# Reshaping a minibinder against a STAS/SEC14 domain protein

The target is a STAS/SEC14 domain-containing protein from Bacteroidota, or possibly one domain of it. Its binding site spans helices, a strand and neighbouring loops.

Target sequence: MEVTIDDQDGVIMRRFSGEVCFEDMIESWNRLLTSYPNLKQYKGILTNFLEADIKHEDNNLNGIVEFLKGYLDQLKDLKIAIVMDTPMVTNTIIVGQRVKSLQIKPFSTVEAALQWIEN

Starting minibinder, 92 residues long: MLKVIRRVAEKIYKILLKILEEEEKAGGNPFVLIELRFLLELFKLVMERIDSFEKSKKKGKSKEELEEDFEIIVALMENAIEQLADFFERHN

This is the structural model for those sequences.
Amino acid sequence: MEVTIDDQDGVIMRRFSGEVCFEDMIESWNRLLTSYPNLKQYKGILTNFLEADIKHEDNNLNGIVEFLKGYLDQLKDLKIAIVMDTPMVTNTIIVGQRVKSLQIKPFSTVEAALQWIEN
Amino acid sequence: MLKVIRRVAEKIYKILLKILEEEEKAGGNPFVLIELRFLLELFKLVMERIDSFEKSKKKGKSKEELEEDFEIIVALMENAIEQLADFFERHN
């Protein structure tokens, strides 16, 4: 598993490749929050899973929801786009429903996700 | 209310299938094809979640569980409609 975190044009890019588990997702969020202590100057965060093989585990959603609830003040004004090639849409929608103060949406292409973040 | 949502999702799904077929025959843009297949998945998920919801009423789910399931279905349909509209704006 590899993850890169960088930014371009006011959008922080989180790109995963290989087999990705819950702990990998949380660790990368911690890296992002450490590397970008002032999120207010950014428009959004784009998480790219197109090259990732995400492992399904029973409690991944609860853990992600609880993690995001711990950072609402930092994340609430950002658009968080999840780019995926798999039918993981339901999980993204569930997270959004459980953390309604955040703007989280799934997309199939980076282009579509960037357009949403910019608008 | 879910019956109406399911009927609308099914009609949109069939229209998108036809659009996908025409785009494939025209040797379409790979990104447009990927987005069309994704849109088809979104409306298929709405229909599948509605069907599962109707079955789970008989399985004795709590009122709280059924309310959450209903909210997720509405959110899935809202997301699908938004992405459909965005798709046509990007490609028209």
């Amino acid at each position: 598993m590899e993850v890169t975190i960088d930014d371009q044009d006011g959008v922080i890019m989180r790109r995963f490749s290989g087999e990705v588990c819950f702990e990998d997702m949380i660790e990368s969020w911690n890296r992002l929050l450490t590397s970008y202590p002032n999120l207010k100057q950014y428009k959004g965060i784009l998480t790219n899973f197109l090259e990732a093989d995400i492992k399904h585990e029973d409690n991944n959603l609860n853990g992600i929801v609880e993690f995001l609830k711990g950072y609402l003040d930092q994340l609430k004004d950002l658009k968080i786009a999840i780019v995926m090639d798999t039918p993981m849409v339901t999980n993204t929608i569930i997270v959004g429903q459980r953390v309604k103060s955040l703007q989280i949406k799934p997309f199939s292409t980076v282009e579509a996700a960037l357009q949403w973040i910019e608008n | 209310m879910l019956k109406v949502i399911r009927r609308v999702a099914e009609k949109i799904y069939k229209i998108l299938l036809k659009i996908l077929e025409e785009e494939e025959k025209a040797g379409g843009n790979p990104f447009v094809l990927i987005e069309l297949r994704f849109l088809l998945e979104l409306f298929k998920l709405v229909m599948e979640r509605i069907d599962s919801f109707e079955k789970s009423k008989k399985k004795g789910k709590s009122k709280e569980e059924l309310e959450e399931d209903f909210e997720i279905i509405v959110a899935l349909m809202e997301n699908a409609i938004e992405q459909l509209a965005d798709f046509f704006e990007r490609h028209n």

The binder's second helix lies against target V89 and F107 to T109. Its third runs past target I93 to R98, across the strand at K105 and P106, and on to A112 and Q115.

Each step alters the template, meaning the best design so far, and every changed position belongs to the binder. All structures and outcomes here are computed, not measured by experiment.

## I to T at position 34

I34, on the second helix, grazes target S108 and T109. Does threonine here leave binding unchanged?

Yes, predicted binding is about the same. T34 grazes the same pair, and binder E35 gains a hydrogen bond to target T109 without evident benefit. The starting design remains the template.

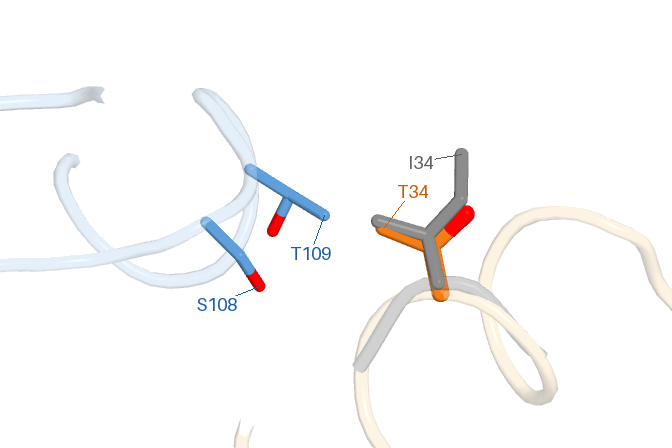
I to T at position 34 beside target S108 and T109, with the old side chain gray, the new one orange and target residues blue. Throughout, dashed lines are the polar contacts of just the one model drawn; a bond that most other predictions lack is treated as absent in the text.

## F to S at position 38

F38, on the second helix, rests against target V89, F107 and S108. Would serine make the binder hold the target any differently?

No, essentially no differently in the model. S38 only skims target T86 and S108, and binder L45 loses its packing against target V89. The ring seems less important than its contacts suggest.

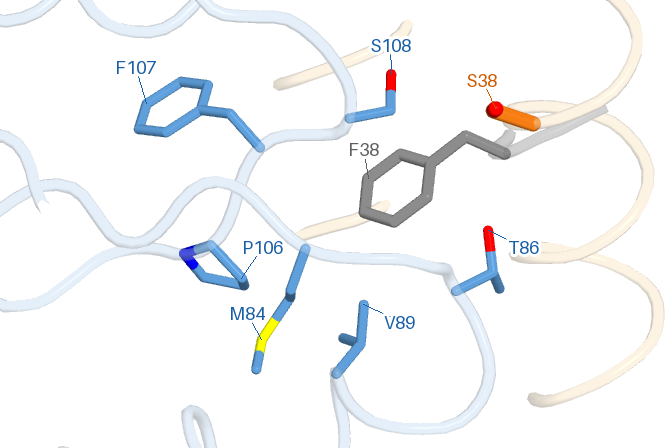
F to S at position 38, with target T86, V89, F107 and S108.

## I to L at position 34

Is complex formation favoured or disfavoured when leucine replaces I34, which lightly touches target S108 and T109?

Neither, according to the prediction. L34 has no lasting target contact, so the original light touch probably contributes little.

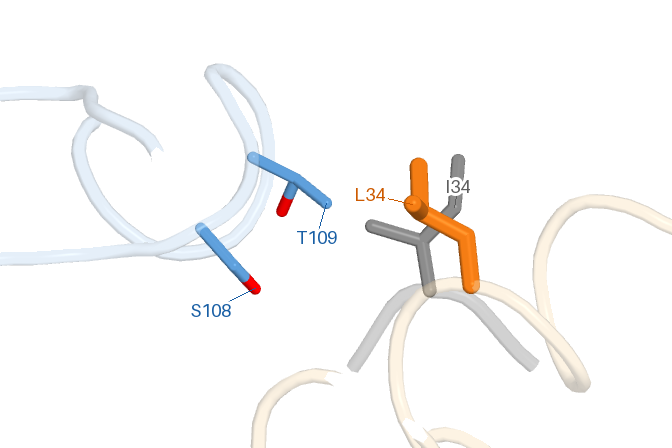
I to L at position 34, with target S108 and T109.

## Q to F at position 83

Q83, on the third helix, hydrogen-bonds to the backbone of target P106. Does phenylalanine leave binding unchanged?

No, predicted binding goes down, and the binder cannot be placed reliably. Phenylalanine cannot make that bond, but the greater difficulty may be fitting a bulky ring so close to the target's strand.

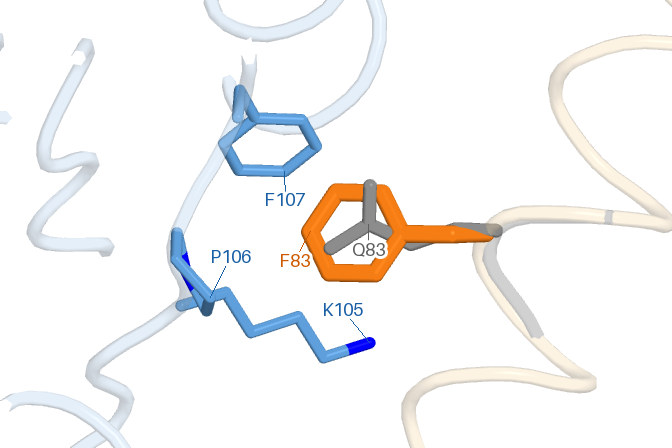
Q to F at position 83, laid onto the template's pose, with target K105, P106 and F107.

## L to I at position 42

L42, on the second helix, leans on target V89. Would isoleucine make any difference to binding?

No, essentially none is predicted. I42 only brushes V89, while binder E35 and L45 lose their packing against target T109 and V89, respectively. This face apparently tolerates some loosening.

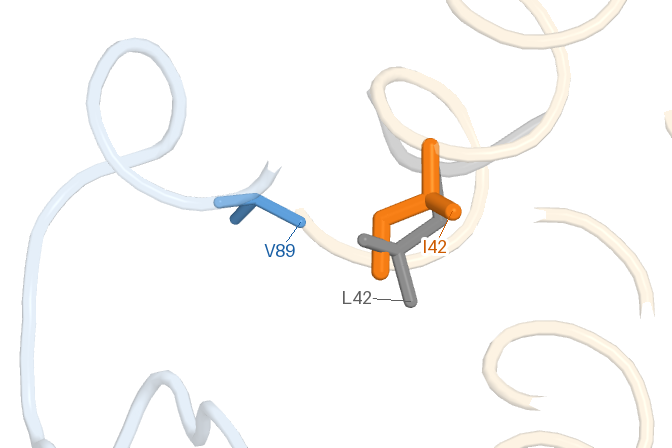
L to I at position 42, with target V89.

## E to K at position 68 and N to Q at position 79

On the third helix, E68 forms a salt bridge with target R98, and N79 sits against target I93 and P106. Do lysine and glutamine favour or disfavour the complex?

They disfavour it in the prediction, leaving no dependable model of the contacts. Lysine may repel R98, or the longer glutamine may fit poorly, but the effects cannot be separated.

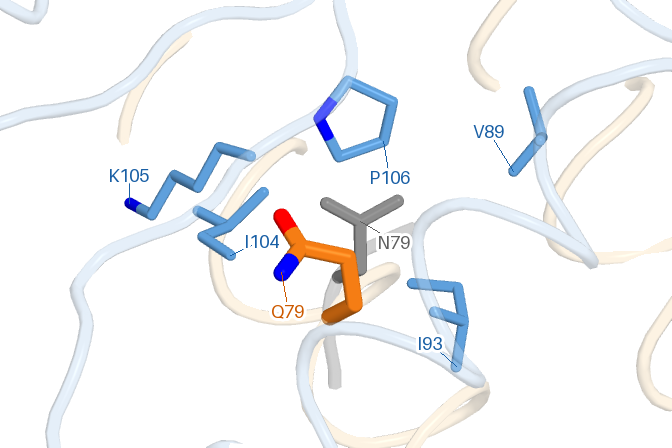
N to Q at position 79, with target I93, K105 and P106.

## I to F at position 34 and L to F at position 45

On the second helix, I34 skims target S108 and T109, and L45 meets target V89. Does phenylalanine at both positions leave binding unchanged?

No, modelled binding falls, and the arrangement of the complex becomes uncertain. Crowding by either ring is a possible cause.

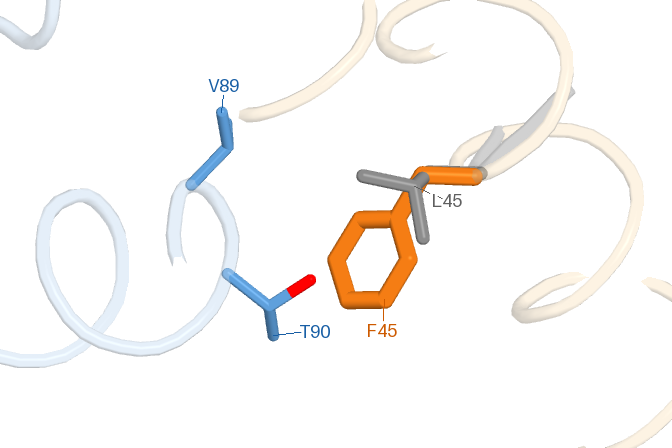
L to F at position 45, laid onto the template's pose, with target V89 and T90.

## D to F at position 86

D86, on the third helix, makes no consistent contact with the target. Would the binder bind any differently with phenylalanine here?

Yes, it is predicted to bind far more strongly. F86 nestles against target F107, A112's neighbour Q115 one helical turn along, and W116. Binder I34 now packs against target T109, and binder E35 and R90 gain hydrogen bonds to target T109 and Q115, respectively. The ring probably covers an aromatic patch that a short, charged aspartate cannot use. This design becomes the template.

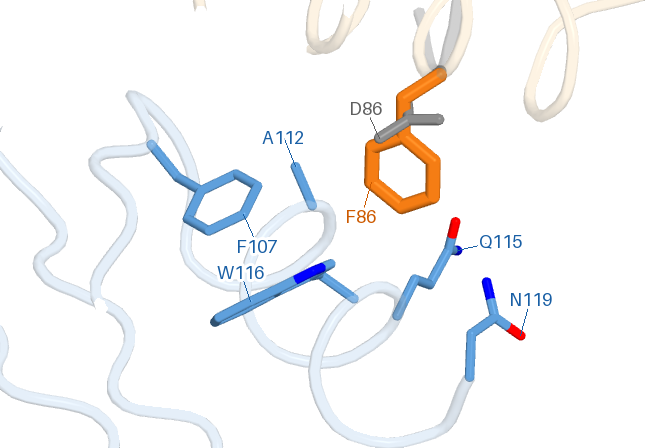
D to F at position 86, with target F107, A112, Q115 and W116.

## L to N at position 42

L42 still rests on target V89. Is complex formation favoured or disfavoured by asparagine?

Favoured, by the calculation, and the change is carried forward. N42 hardly reaches V89. Isoleucine also loosens this contact, with no benefit on the earlier template, so the contacts do not explain the gain.

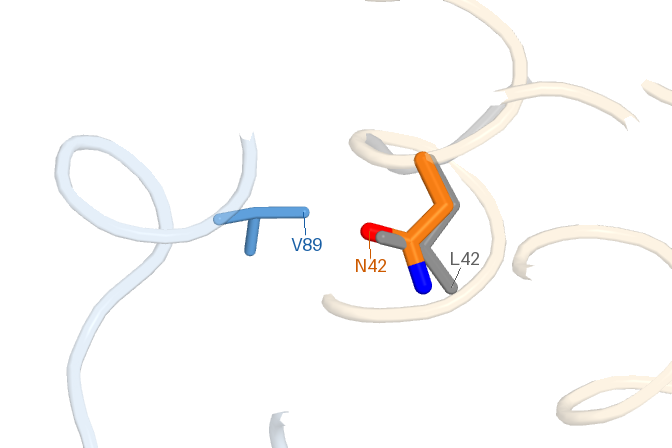
L to N at position 42, with target V89.

## E to L at position 35

E35, on the second helix, presses against and hydrogen-bonds to target T109, near the like charge of target E111. Does leucine leave binding unchanged?

No, predicted binding drops sharply. L35 only grazes target S108 and T109, and binder I34, F38 and R90 lose packing against target T109, P106 and A112, respectively. Glutamate's polar tip may help seat this whole region, outweighing any repulsion from E111.

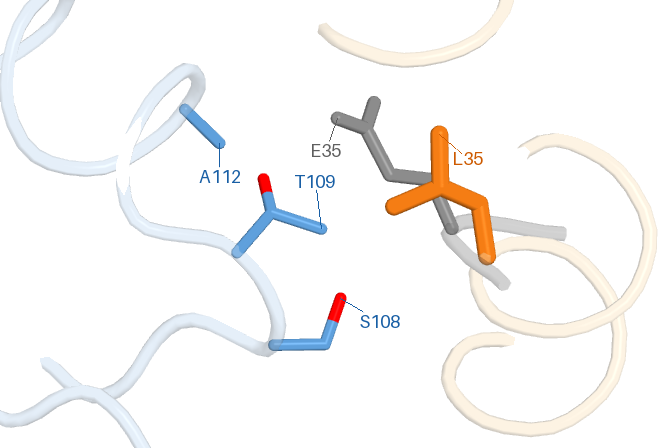
E to L at position 35, with target S108, T109 and A112.

## K to A at position 11

K11, on the first helix, has no regular contact with the target. Would alanine alter binding?

No, expected binding is essentially the same. A11 makes no steady contact either, which probably explains the tolerance.

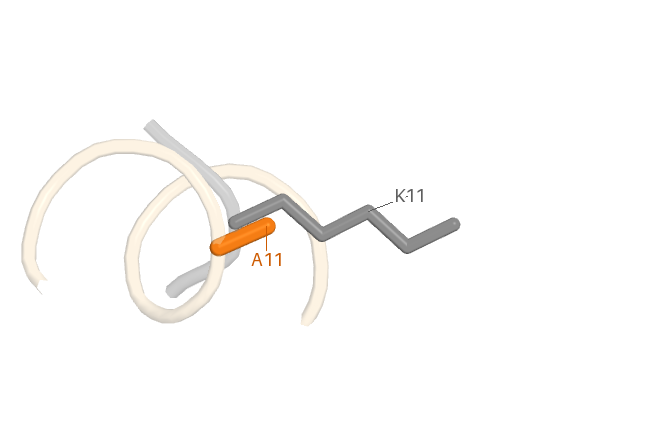
K to A at position 11, with no target residue near enough to draw.

## F to I at position 31 and Q to G at position 83

F31, on the second helix, brushes target T109. Q83 hydrogen-bonds to the backbone of target P106 and lies against target F107. Do isoleucine and glycine favour or disfavour the complex?

They favour it in the model, and both join the template. I31 lightly touches target T109 and E111, while G83 has no stable contact. The glutamine's hydrogen bond is thus dispensable here. Less bulk beside the strand might help, consistent with phenylalanine's poor showing at 83, but neither change can be credited alone.

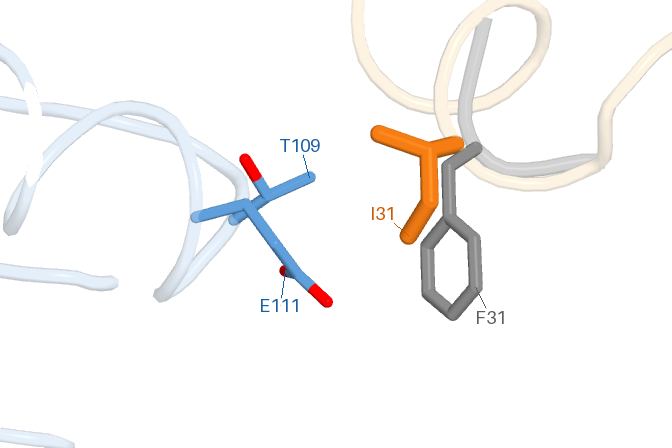
F to I at position 31, with target T109 and E111.

## E to K at position 24 and E to D at position 71

E24, on the first helix, has no lasting target contact, and E71, on the third, just reaches target Q97. Do lysine and aspartate leave binding unchanged?

Yes, computed binding is about the same. K24 stays out of the interface and D71 still grazes Q97, suggesting that both positions are peripheral.

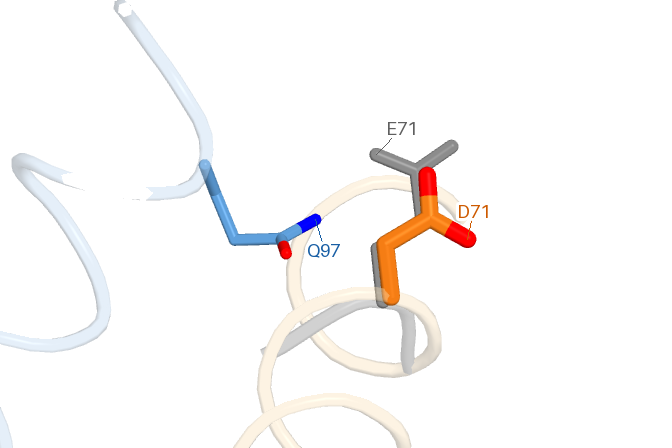
E to D at position 71, with target Q97.

## V to D at position 8 and N to S at position 92

Neither V8, on the first helix, nor N92, at the chain's end, steadily touches the target. Would aspartate and serine make the binder bind any differently?

Yes, far more weakly in the prediction, with no trustworthy placement on the target. A charge at position 8 might disrupt packing among the binder's own helices, though neither change is tested alone.

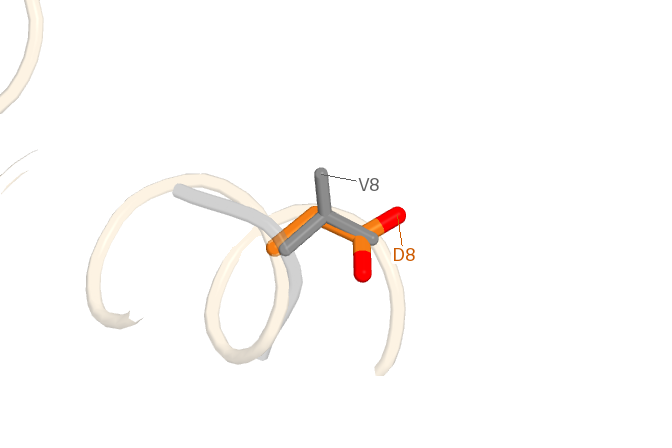
V to D at position 8, laid onto the template's pose, with no target residue near enough to draw.

## K to A at position 61

K61 sits in a binder loop without sustained target contact. Is complex formation favoured or disfavoured by alanine?

Neither, as modelled. A61 also stays clear of the target, so this side chain seems to matter little.

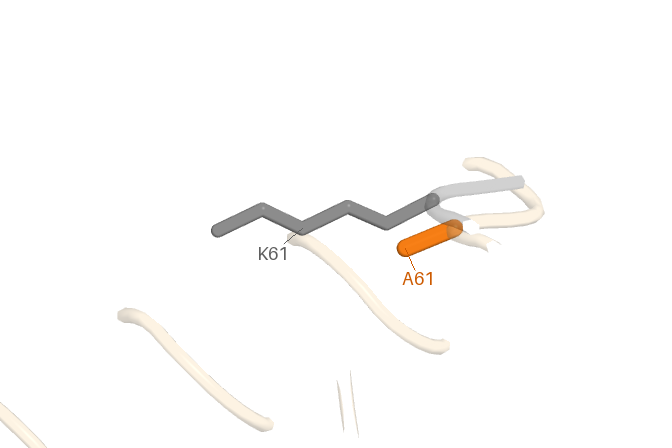
K to A at position 61, with no target residue near enough to draw.

## E to P at position 35 and R to Q at position 49

E35 holds target T109 through packing and a hydrogen bond, while R49, further along the second helix, skims target T90. Do proline and glutamine leave binding unchanged?

No, predicted binding falls steeply. P35 merely brushes target S108, and Q49 still skims T90. Binder I34 loses its packing against target T109, as does binder F86 against target F107 and W116. Proline is the likelier cause, since it removes the glutamate and can distort a helix, but it is not tested alone.

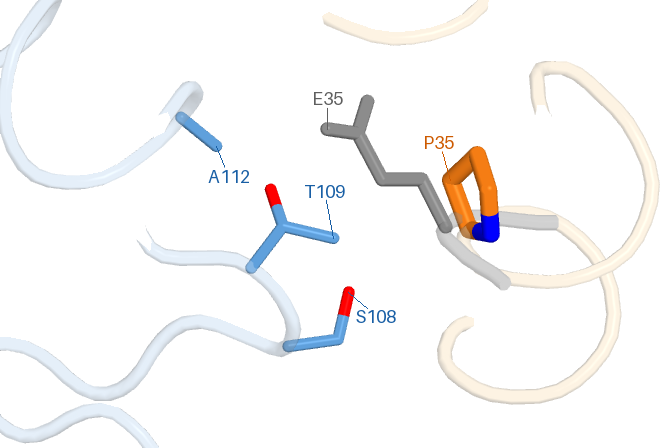
E to P at position 35, with target S108, T109 and A112.

## E to I at position 35 and E to D at position 82

E35 hydrogen-bonds to target T109, and E82, on the third helix, forms a salt bridge with target K105. Would isoleucine and aspartate make any difference?

Yes, binding is computed to be far weaker. D82 keeps the bridge, and binder E71 gains one with target K100, but I35 only grazes target S108 and T109. Binder I34 again loosens from target T109, and binder F86 from target F107 and W116. Losing E35 is the probable cause, given the result with leucine alone.

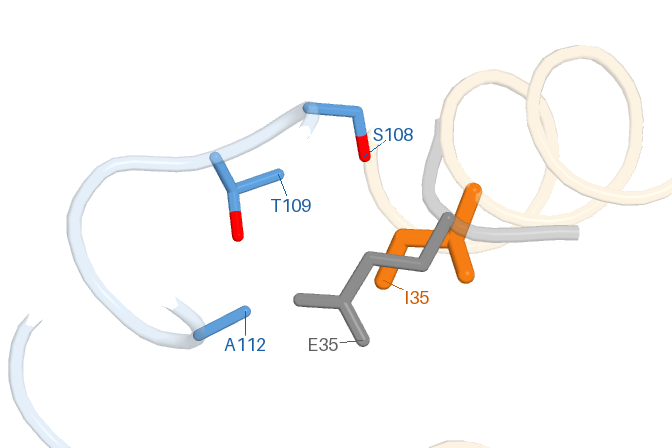
E to I at position 35, with target S108, T109 and A112.

## F to L at position 86

F86 lies against target F107, A112, Q115 and W116. Does leucine favour or disfavour the complex?

It disfavours it in the prediction, so phenylalanine stays. L86 keeps only the packing against W116, and new hydrogen bonds from binder N79 to target K105 do not compensate. The patch appears to suit a broad ring better than a smaller hydrophobic group.

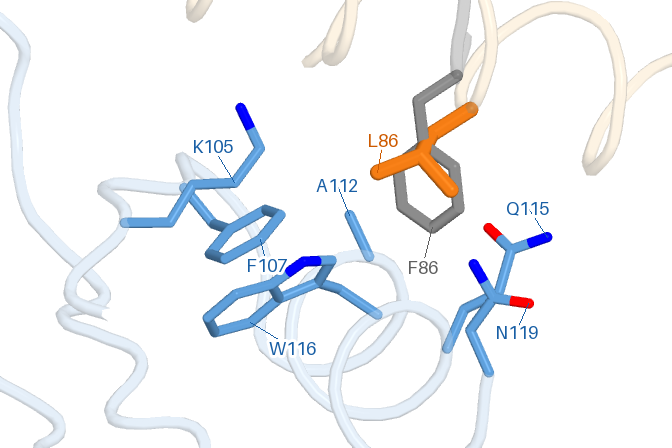
F to L at position 86, with target F107, A112, Q115 and W116.

## What does this target want from a binder?

The best design carries F to I at position 31, L to N at position 42, Q to G at position 83 and D to F at position 86. It is predicted to bind far better than the start, with a confidently modelled interface.

Final sequence: MLKVIRRVAEKIYKILLKILEEEEKAGGNPIVLIELRFLLENFKLVMERIDSFEKSKKKGKSKEELEEDFEIIVALMENAIEGLAFFFERHN

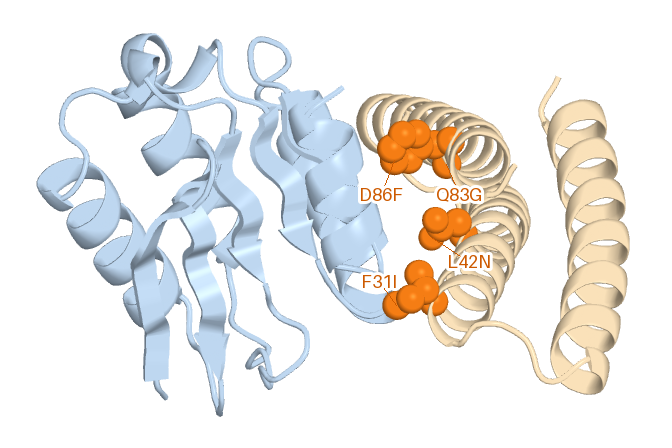
The final complex, with the target pale blue, the binder pale orange and side chains that differ from the start as orange spheres.

The predictions chiefly favour phenylalanine at binder position 86, covering target F107, A112, Q115 and W116, and glutamate at 35, engaging target T109. They also favour asparagine at 42, for unclear reasons, and isoleucine at 31 together with glycine at 83.

Around these, hydrophobic binder residues F38, L45, I72 and L76 cover target V89, I93 and I94, although F38 can give way to serine in the starting design. Acidic binder E68 and E82 pair with target R98 and K105, and binder R90 hydrogen-bonds to target Q115. The individual worth of these polar contacts is untested.

The predictions argue against leucine, isoleucine or proline at 35, aspartate or leucine at 86, and a bulky ring at 83. They also disfavour the pairings of lysine at 68 with glutamine at 79, phenylalanines at 34 and 45, and aspartate at 8 with serine at 92, even though that last pair lies outside the interface.